Substitutions in a minibinder against an Aliarcobacter butzleri GIY-YIG nuclease family protein

The surface covered by the binder ran along the edge of the target's N-terminal strand and onto a neighbouring patch of loops and helices, where hydrophobic side chains lay among charged ones. The target was a GIY-YIG nuclease family protein from Aliarcobacter butzleri, and the binder was a 67-residue minibinder. All structures and binding effects described here were computed, not measured.

Target sequence: MAPNIKKIEEKNLTLYFNNFNNNRRLLNKENISTIENNLKGVYELSSNEKIFYPFAENKVIYIGSSNNLKKRLKTYTSKTAHTNDIKNFIKDNEKIYFRIIKTFDYQEYEKKLIDTFINLYGDLPRLNTQRILKEFIIAK

Starting binder sequence: ELRELFDGAERVGQRIVRRKNDDGDDELQSVIAIVNEDGDRYLVTAPSDNTEVQRLYRRWLRRRRRR

The predicted pose of the binder on its target:
């Protein structure tokens, strides 16, 4: 297959991220407890330090989704050692923040957020780098 | 053109991803992010074993080490 070259135009690239509340909250049990039970949606995790992605710097380290945001985010607050790389990264960092968007179409929304992130920053979020996403539209 | 794109690149990053091709089979693809001196942003996608893309990327890396 011949190489495909795509110039990134900035129109509408921020659309899906604009639905996040601009107020990031510290990832801890107190803040997570305020999330509605069984809430479906997407979330982003960010650090307090910028990561130098290929196109631009950003603090976002992970994008995910769940049919129960509260339960999913609680799994990141354990103080014990984990084999999961995301949980170990979070444990080793002083301050991790989160934002959420409630949506019933959370799996599709997650795909669009990740696709948009790649267009904006040139790579998957740092901790998503081991995932292969079905239907990456940007690279066909 | 690919050569011109790499020649003008200020920053280049490569990521290898596994995706389904047009036949529905898994394949490894190289996704290369390029930013030129004017700030224009490009994504280059090819099979991970595409010789032209990998040769240009390695050439860019060698040039950067000499700066």
């Amino acid at each position: 297959m011949a190489p495909n070259i795509k110039k990134i135009e900035e129109k509408n690239l921020t659309l899906y991220f604009n639905n996040f509340n601009n107020n990031r909250r510290l990832l801890n049990k107190e803040n997570i407890s305020t999330i509605e039970n069984n809430l479906k949606g997407v979330y982003e995790l960010s650090s307090n330090e910028k990561i130098f992605y290929p196109f631009a710097e950003n603090k976002v380290i992970y994008i995910g989704s769940s049919n129960n945001l509260k339960k999913r985010l609680k799994t990141y607050t354990s103080k014990t050692a984990h084999t999961n790389d995301i949980k170990n990264f979070i444990k080793d960092n002083e301050k991790i923040y989160f934002r959420i968007i409630k949506t019933f179409d959370y799996q599709e929304y997650e795909k669009k957020l990740i696709d948009t992130f790649i267009n904006l920053y040139g790579d998957l979020p740092r901790l998503n780098t081991q995932r292969i996403l079905k239907e990456f539209i940007i690279a066909k | 053109e690919l050569r011109e794109l790499f020649d003008g690149a200020e920053r280049v990053g490569q990521r290898i991803v596994r995706r389904k091709n047009d036949d529905g089979d898994d394949e490894l693809q190289s996704v290369i992010a390029i930013v030129n001196e004017d700030g224009d942003r490009y994504l280059v996608t090819a099979p991970s074993d595409n010789t032209e893309v990998q040769r240009l990327y390695r050439r860019w890396l060698r040039r950067r080490r000499r700066r």

In the starting model, binder R41, L43 and T45 in the third strand formed backbone hydrogen bonds with target I8, K6 and N4. The binder's second strand covered target P54 and F55, while its first reached target D123 and L124. Each mutant was compared with the parent sequence, meaning the best design up to that point, and all substitutions were in the binder.

R18L replaced a first-strand arginine that only grazed target I132. It was predicted to be very harmful, and the mutant could not be placed reliably on the target. So slight a contact did not explain the loss.

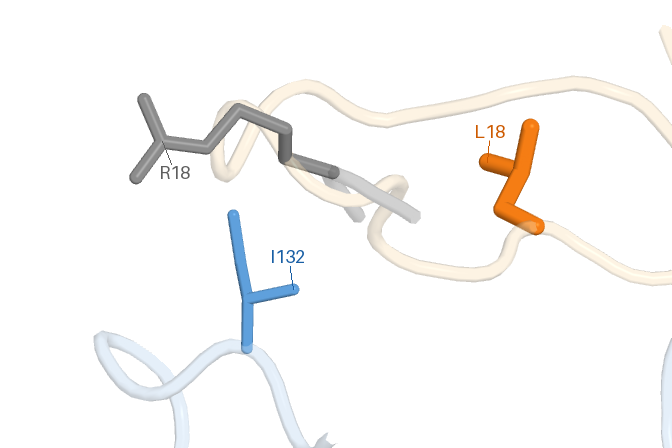
R18L is overlaid on the parent's pose near target I132, with the old side chain gray, the new one orange and the target residue blue. The close-ups each come from a single predicted structure, whose polar contacts are dashed; the description keeps to bonds found in a majority of the models.

R41L+L43F changed two third-strand residues that lay against target I8 and F55. The arginine also formed a salt bridge with target E10 and a hydrogen bond to the backbone of target L120. The pair was predicted to be harmful and gave no dependable binding mode. Lost charge pairing or crowding by the ring could have been responsible.

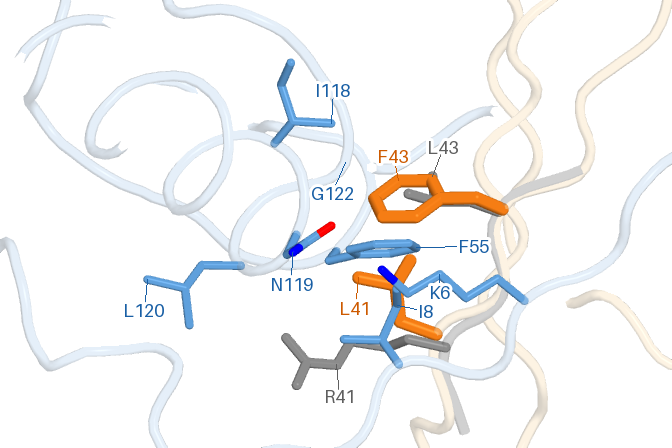
R41L+L43F is overlaid on the parent's pose beside target K6, I8, F55 and L120.

L43I altered just the leucine, which paired with target K6 and touched target I8 and F55. This was predicted to be harmless, with no gain, so the parent sequence stayed. Isoleucine kept those contacts, suggesting that a similar aliphatic group could serve, although binder R41 lost its bond to target L120.

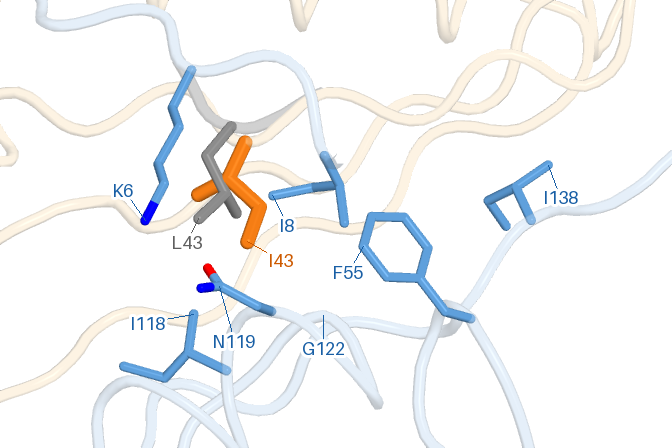
L43I is shown with target K6, I8, F55 and I118.

P47D exchanged a third-strand proline resting on target M1. The predicted effect was neutral, and proline was retained. Aspartate hardly reached M1, and hydrogen bonds from binder R11 to target Y53 and binder R41 to target L120 disappeared, so these contacts probably mattered little.

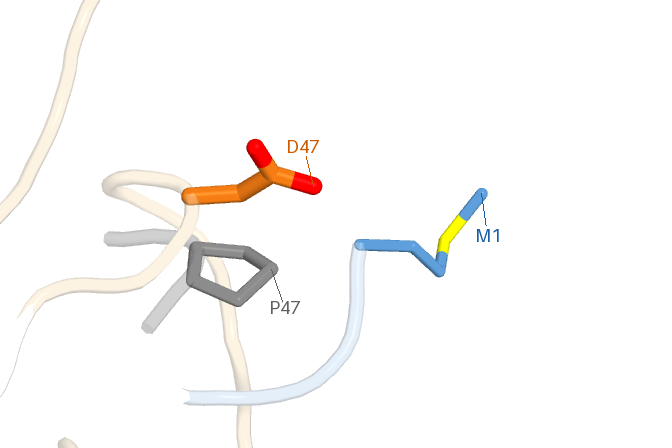
P47D is shown beside target M1.

R18V put a β-branched residue in place of the arginine at the fringe of target I132. It was predicted to be very harmful, leaving no reliable complex. The contacts again offered no explanation, though a hydrophobic residue here may have disturbed the binder's own sheet.

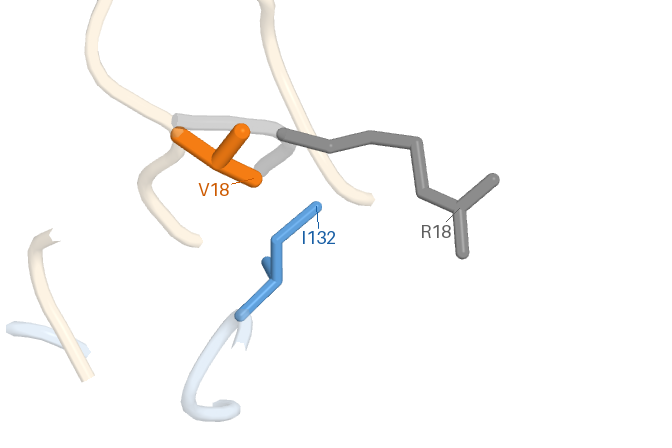
R18V is overlaid on the parent's pose near target I132.

D40E+Y42W changed two third-strand residues that both leaned on target K7. The combination was predicted to be very helpful and became the parent sequence. Binder E40 added a salt bridge to K7, while W42 spread across target I5, K6 and K7. Elsewhere, binder V17 met target L124, binder L43 met target I118, and binder R19 paired with target D115, while contacts with target P3 (from binder L2), Y53 and L120 were lost. The longer acid may have reached the lysine more easily, but neither substitution was tested alone.

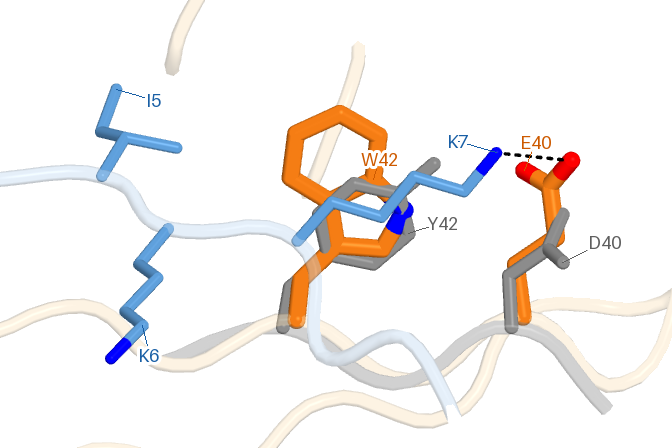
D40E+Y42W is shown against target I5, K6 and K7.

E40P removed the glutamate that touched and formed a salt bridge with target K7. Predicted to be harmful, it was dropped. The binder adopted a different pose, with P40 just brushing target R131. Proline lacks both the charge and a backbone NH, so it may have unsettled the strand as well as removing the salt bridge.

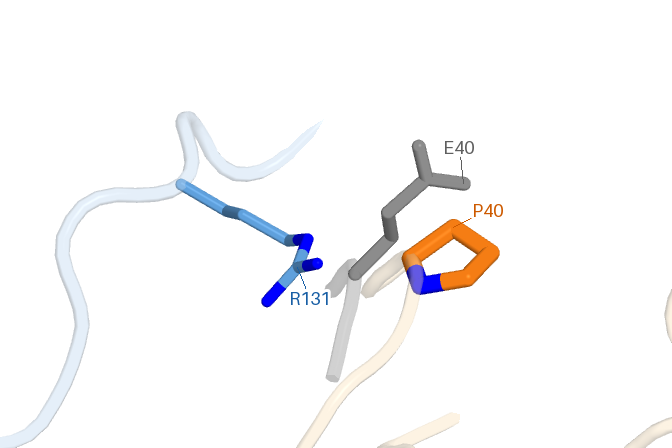
E40P is shown near target R131, with the parent binder overlaid on the mutant's pose.

G13H added a side chain at a first-strand position with no consistent target contact. It was predicted to be helpful and was carried forward alongside D40E+Y42W. Histidine settled against target P54. The benefit may have come from that contact, from replacing a flexible glycine in a strand, or from both.

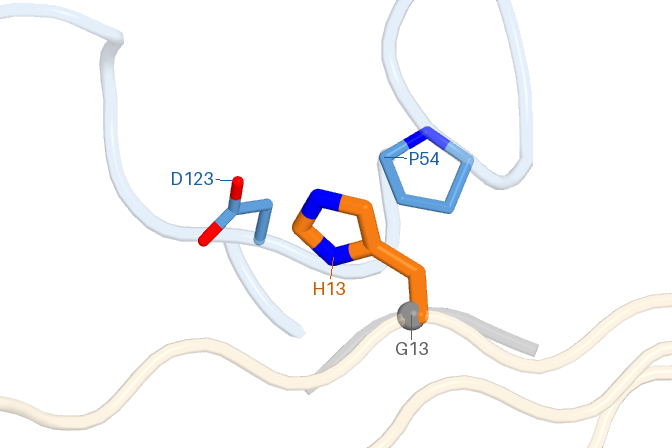
G13H is shown with target P54 and D123.

L5G+R41D changed a first-helix leucine that skimmed target I5, along with the arginine that touched target I8 and F55 and paired with target E10. The mutant was predicted to be very harmful and had no trustworthy placement. Aspartate could have repelled E10, and glycine could have weakened the helix, but their effects were not separated.

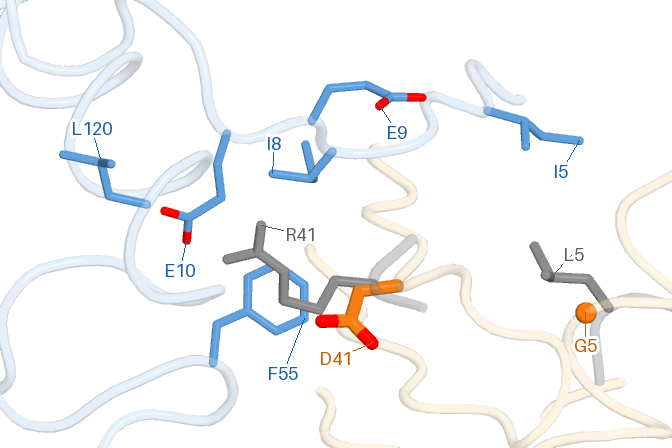
L5G+R41D is overlaid on the parent's pose near target I5, I8, E10 and F55.

H13N replaced the histidine lying on target P54. The exchange was predicted to be harmless but no better, so histidine stayed. Asparagine also touched P54, suggesting that this position did not need a ring.

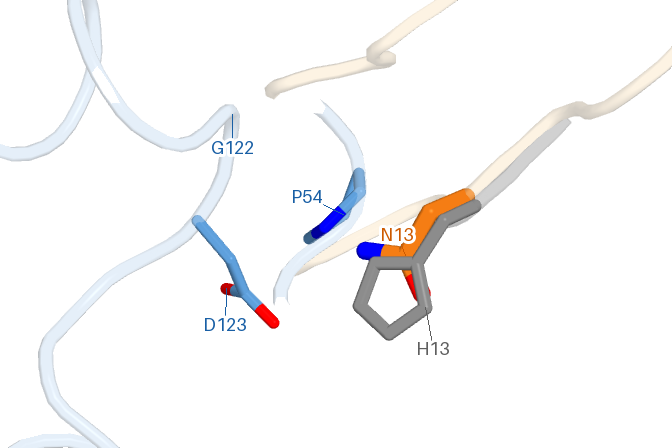
H13N is shown with target P54, G122 and D123.

I34K+N50D altered a second-strand isoleucine in marginal contact with target F55 and a loop asparagine that hydrogen-bonded to the backbone of target M1. Together they were predicted to be harmful. Binder K34 remained marginal, while D50 lost the hydrogen bond and only grazed target M1 and P3. An aspartate side chain cannot ordinarily donate that bond, but lysine may also have suited the binder's fold less well than isoleucine.

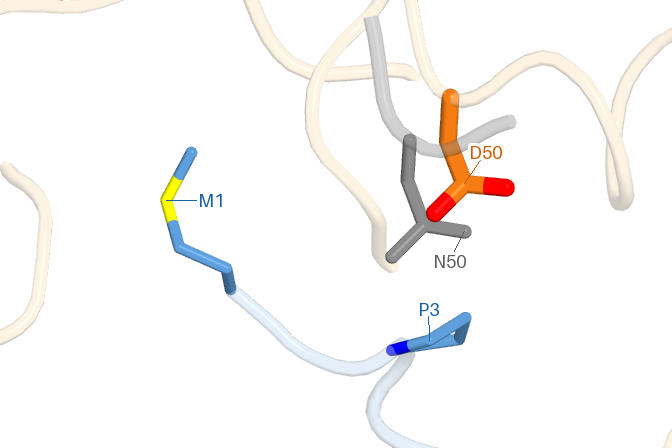
N50D is shown beside target M1 and P3.

R15H+W42D replaced a first-strand arginine that formed a salt bridge with target D123, touched target T129 and sat near the like charge of target R126. It also removed the tryptophan covering target I5, K6 and K7. The pair was predicted to be very harmful. Binder H15 hydrogen-bonded to D123 and touched target L124, while binder D42 formed a salt bridge with K7 and binder E40 stopped packing against it. The new polar contacts apparently did not make up for the lost arginine salt bridge, the reduced packing, or both.

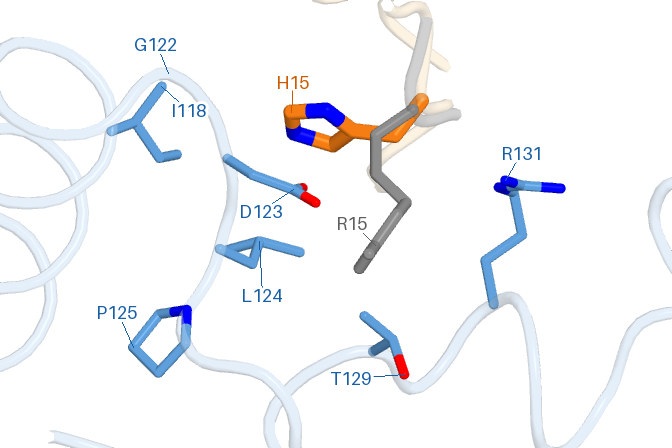
R15H is shown among target D123, L124, P125 and T129.

R11K+L43A changed a first-strand arginine bonded to the backbone of target P54 and the leucine nestled against target I8 and I118. This too was predicted to be very harmful. Binder K11 made no lasting contact, and A43 kept only its backbone bond to target K6. Either loss could have contributed.

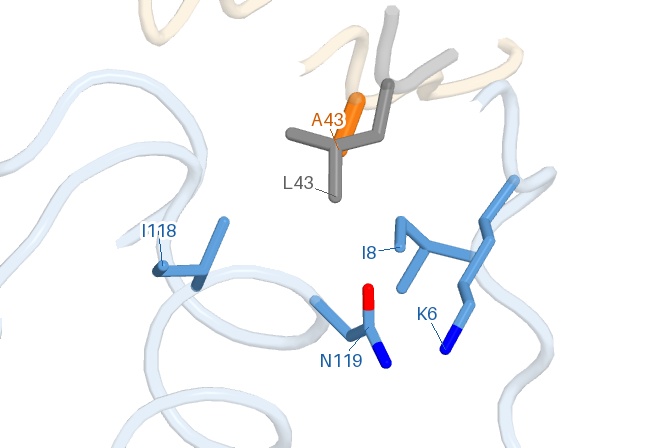
L43A, from R11K+L43A, is shown with target K6, I8 and I118.

K20S+A33D altered a first-strand lysine without a regular target partner and a second-strand alanine fitted against target P54, F55 and G122. The substitutions were predicted to be very harmful, and no convincing complex emerged. Forcing a charge into that close, largely nonpolar site was a plausible cause, although A33D was not isolated.

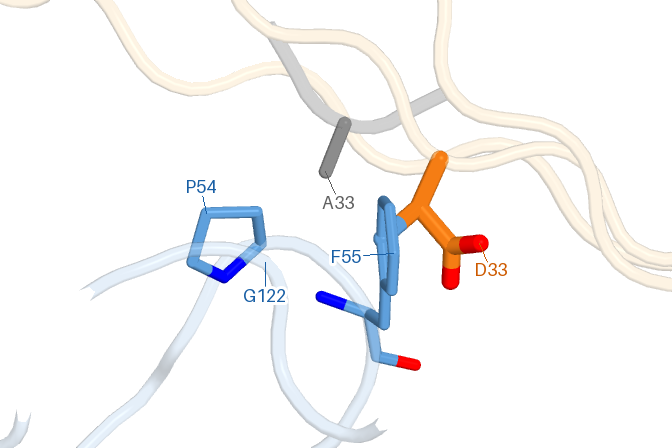
A33D is shown against target P54, F55 and G122.

L5Y+R18F put aromatic rings at two positions that only lightly touched target I5 and I132, respectively. The result was predicted to be very harmful, with no well-defined pose. This echoed the other hydrophobic replacements of binder R18, but the contacts did not account for it and L5Y may have contributed.

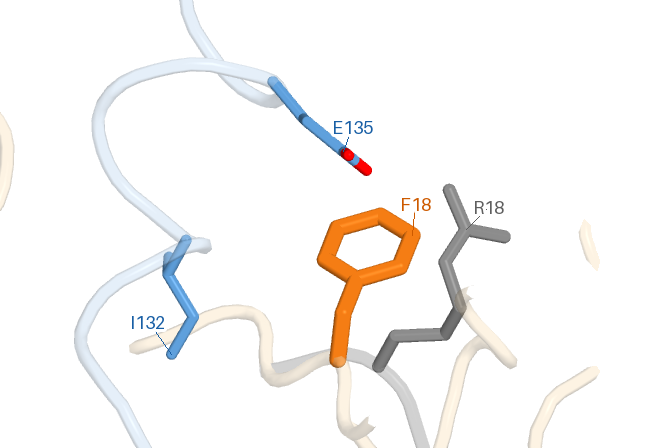
R18F is shown near target I132 and E135.

H13F swapped the histidine on target P54 for a nonpolar ring. It was predicted to be neutral and was not adopted. Phenylalanine kept P54 and reached target I138, and binder R64 gained contacts with target K140. Since histidine, asparagine and phenylalanine fared alike, having a side chain here seemed more important than its chemistry.

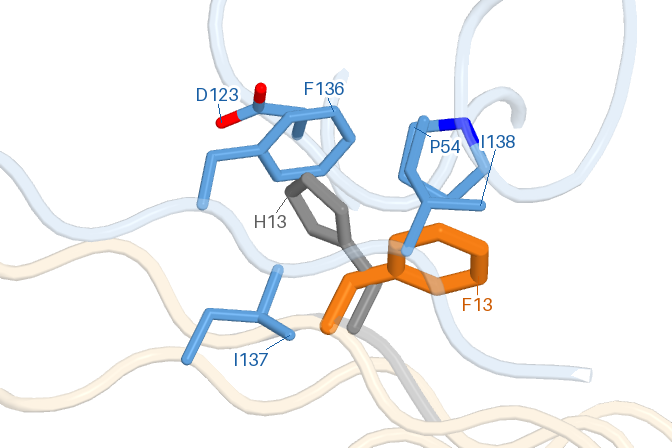
H13F is shown with target P54, D123 and I138.

W42M replaced the tryptophan spanning target I5, K6 and K7. The substitution was predicted to be harmless, and the parent sequence stood. Methionine touched only K7, while binder L2, H13 and L43 gained contacts with target P3, D123 and F55, respectively. Tryptophan's broad coverage therefore appeared dispensable, perhaps because other contacts compensated.

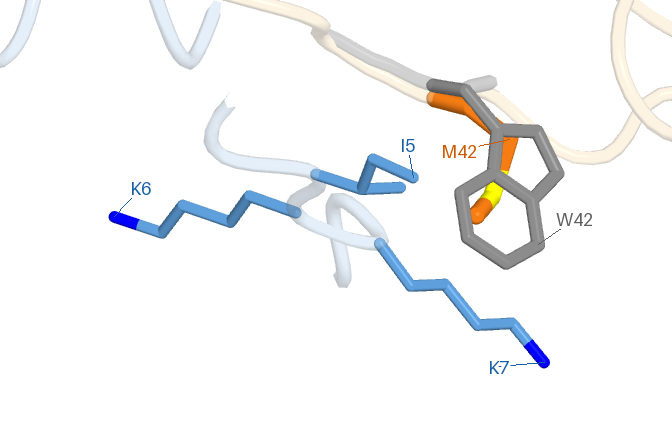
W42M is shown beside target I5, K6 and K7.

P47L exchanged the proline on target M1 for a larger aliphatic residue. Its effect was predicted to be neutral, so proline remained. Leucine still touched M1, but binder N50 lost its hydrogen bond there. That suggested the loss of this bond was not enough to explain the earlier I34K+N50D result.

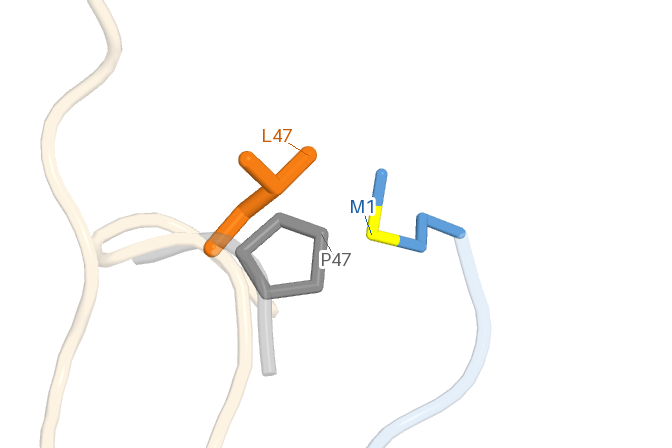
P47L is shown beside target M1.

L43A, made alone, shortened the leucine that paired with target K6 and touched target I8 and I118. It was predicted to be very harmful. Alanine preserved the backbone bond but lost both hydrophobic contacts, and new interactions of binder D22 with target K111 and binder V31 with target I118 did not compensate. Strand pairing apparently needed side-chain bulk here, and this substitution could by itself have accounted for the R11K+L43A result.

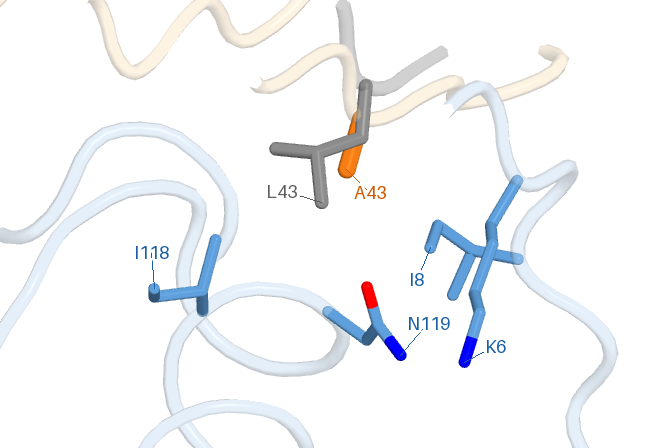
L43A is shown with target K6, I8, I118 and N119.

The best design overall was G13H+D40E+Y42W. Together these substitutions were predicted to be very helpful relative to the start, and the interface was modelled with confidence.

Final binder sequence: ELRELFDGAERVHQRIVRRKNDDGDDELQSVIAIVNEDGERWLVTAPSDNTEVQRLYRRWLRRRRRR

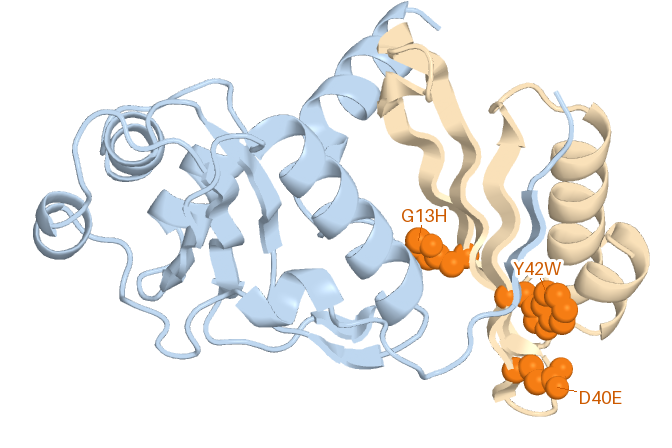
The whole final complex is shown with the target pale blue, the binder pale orange and the side chains of G13H+D40E+Y42W as orange spheres.

The predictions favored a binder whose positions 41, 43 and 45 paired with the target's N-terminal strand, with leucine or isoleucine at 43 against target I8. Facing target K7, they favored glutamate at 40 together with tryptophan or methionine at 42. Position 13, beside target P54, did better with histidine than glycine and accepted asparagine or phenylalanine equally. The best model also kept a small alanine at 33 against target P54, F55 and G122, and arginines at 15, 19 and 41 opposite target D123, D115 and E10. Support for positions 15, 33 and 41 came only from double mutants, and 19 was never varied.

Binder position 47 tolerated both replacements without predicted benefit. The clearest things to avoid were alanine at 43, proline at 40 and hydrophobic residues at 18, where arginine was favored despite hardly meeting the target. With less certainty, the predictions also argued against aspartate at 33, 41 or 42.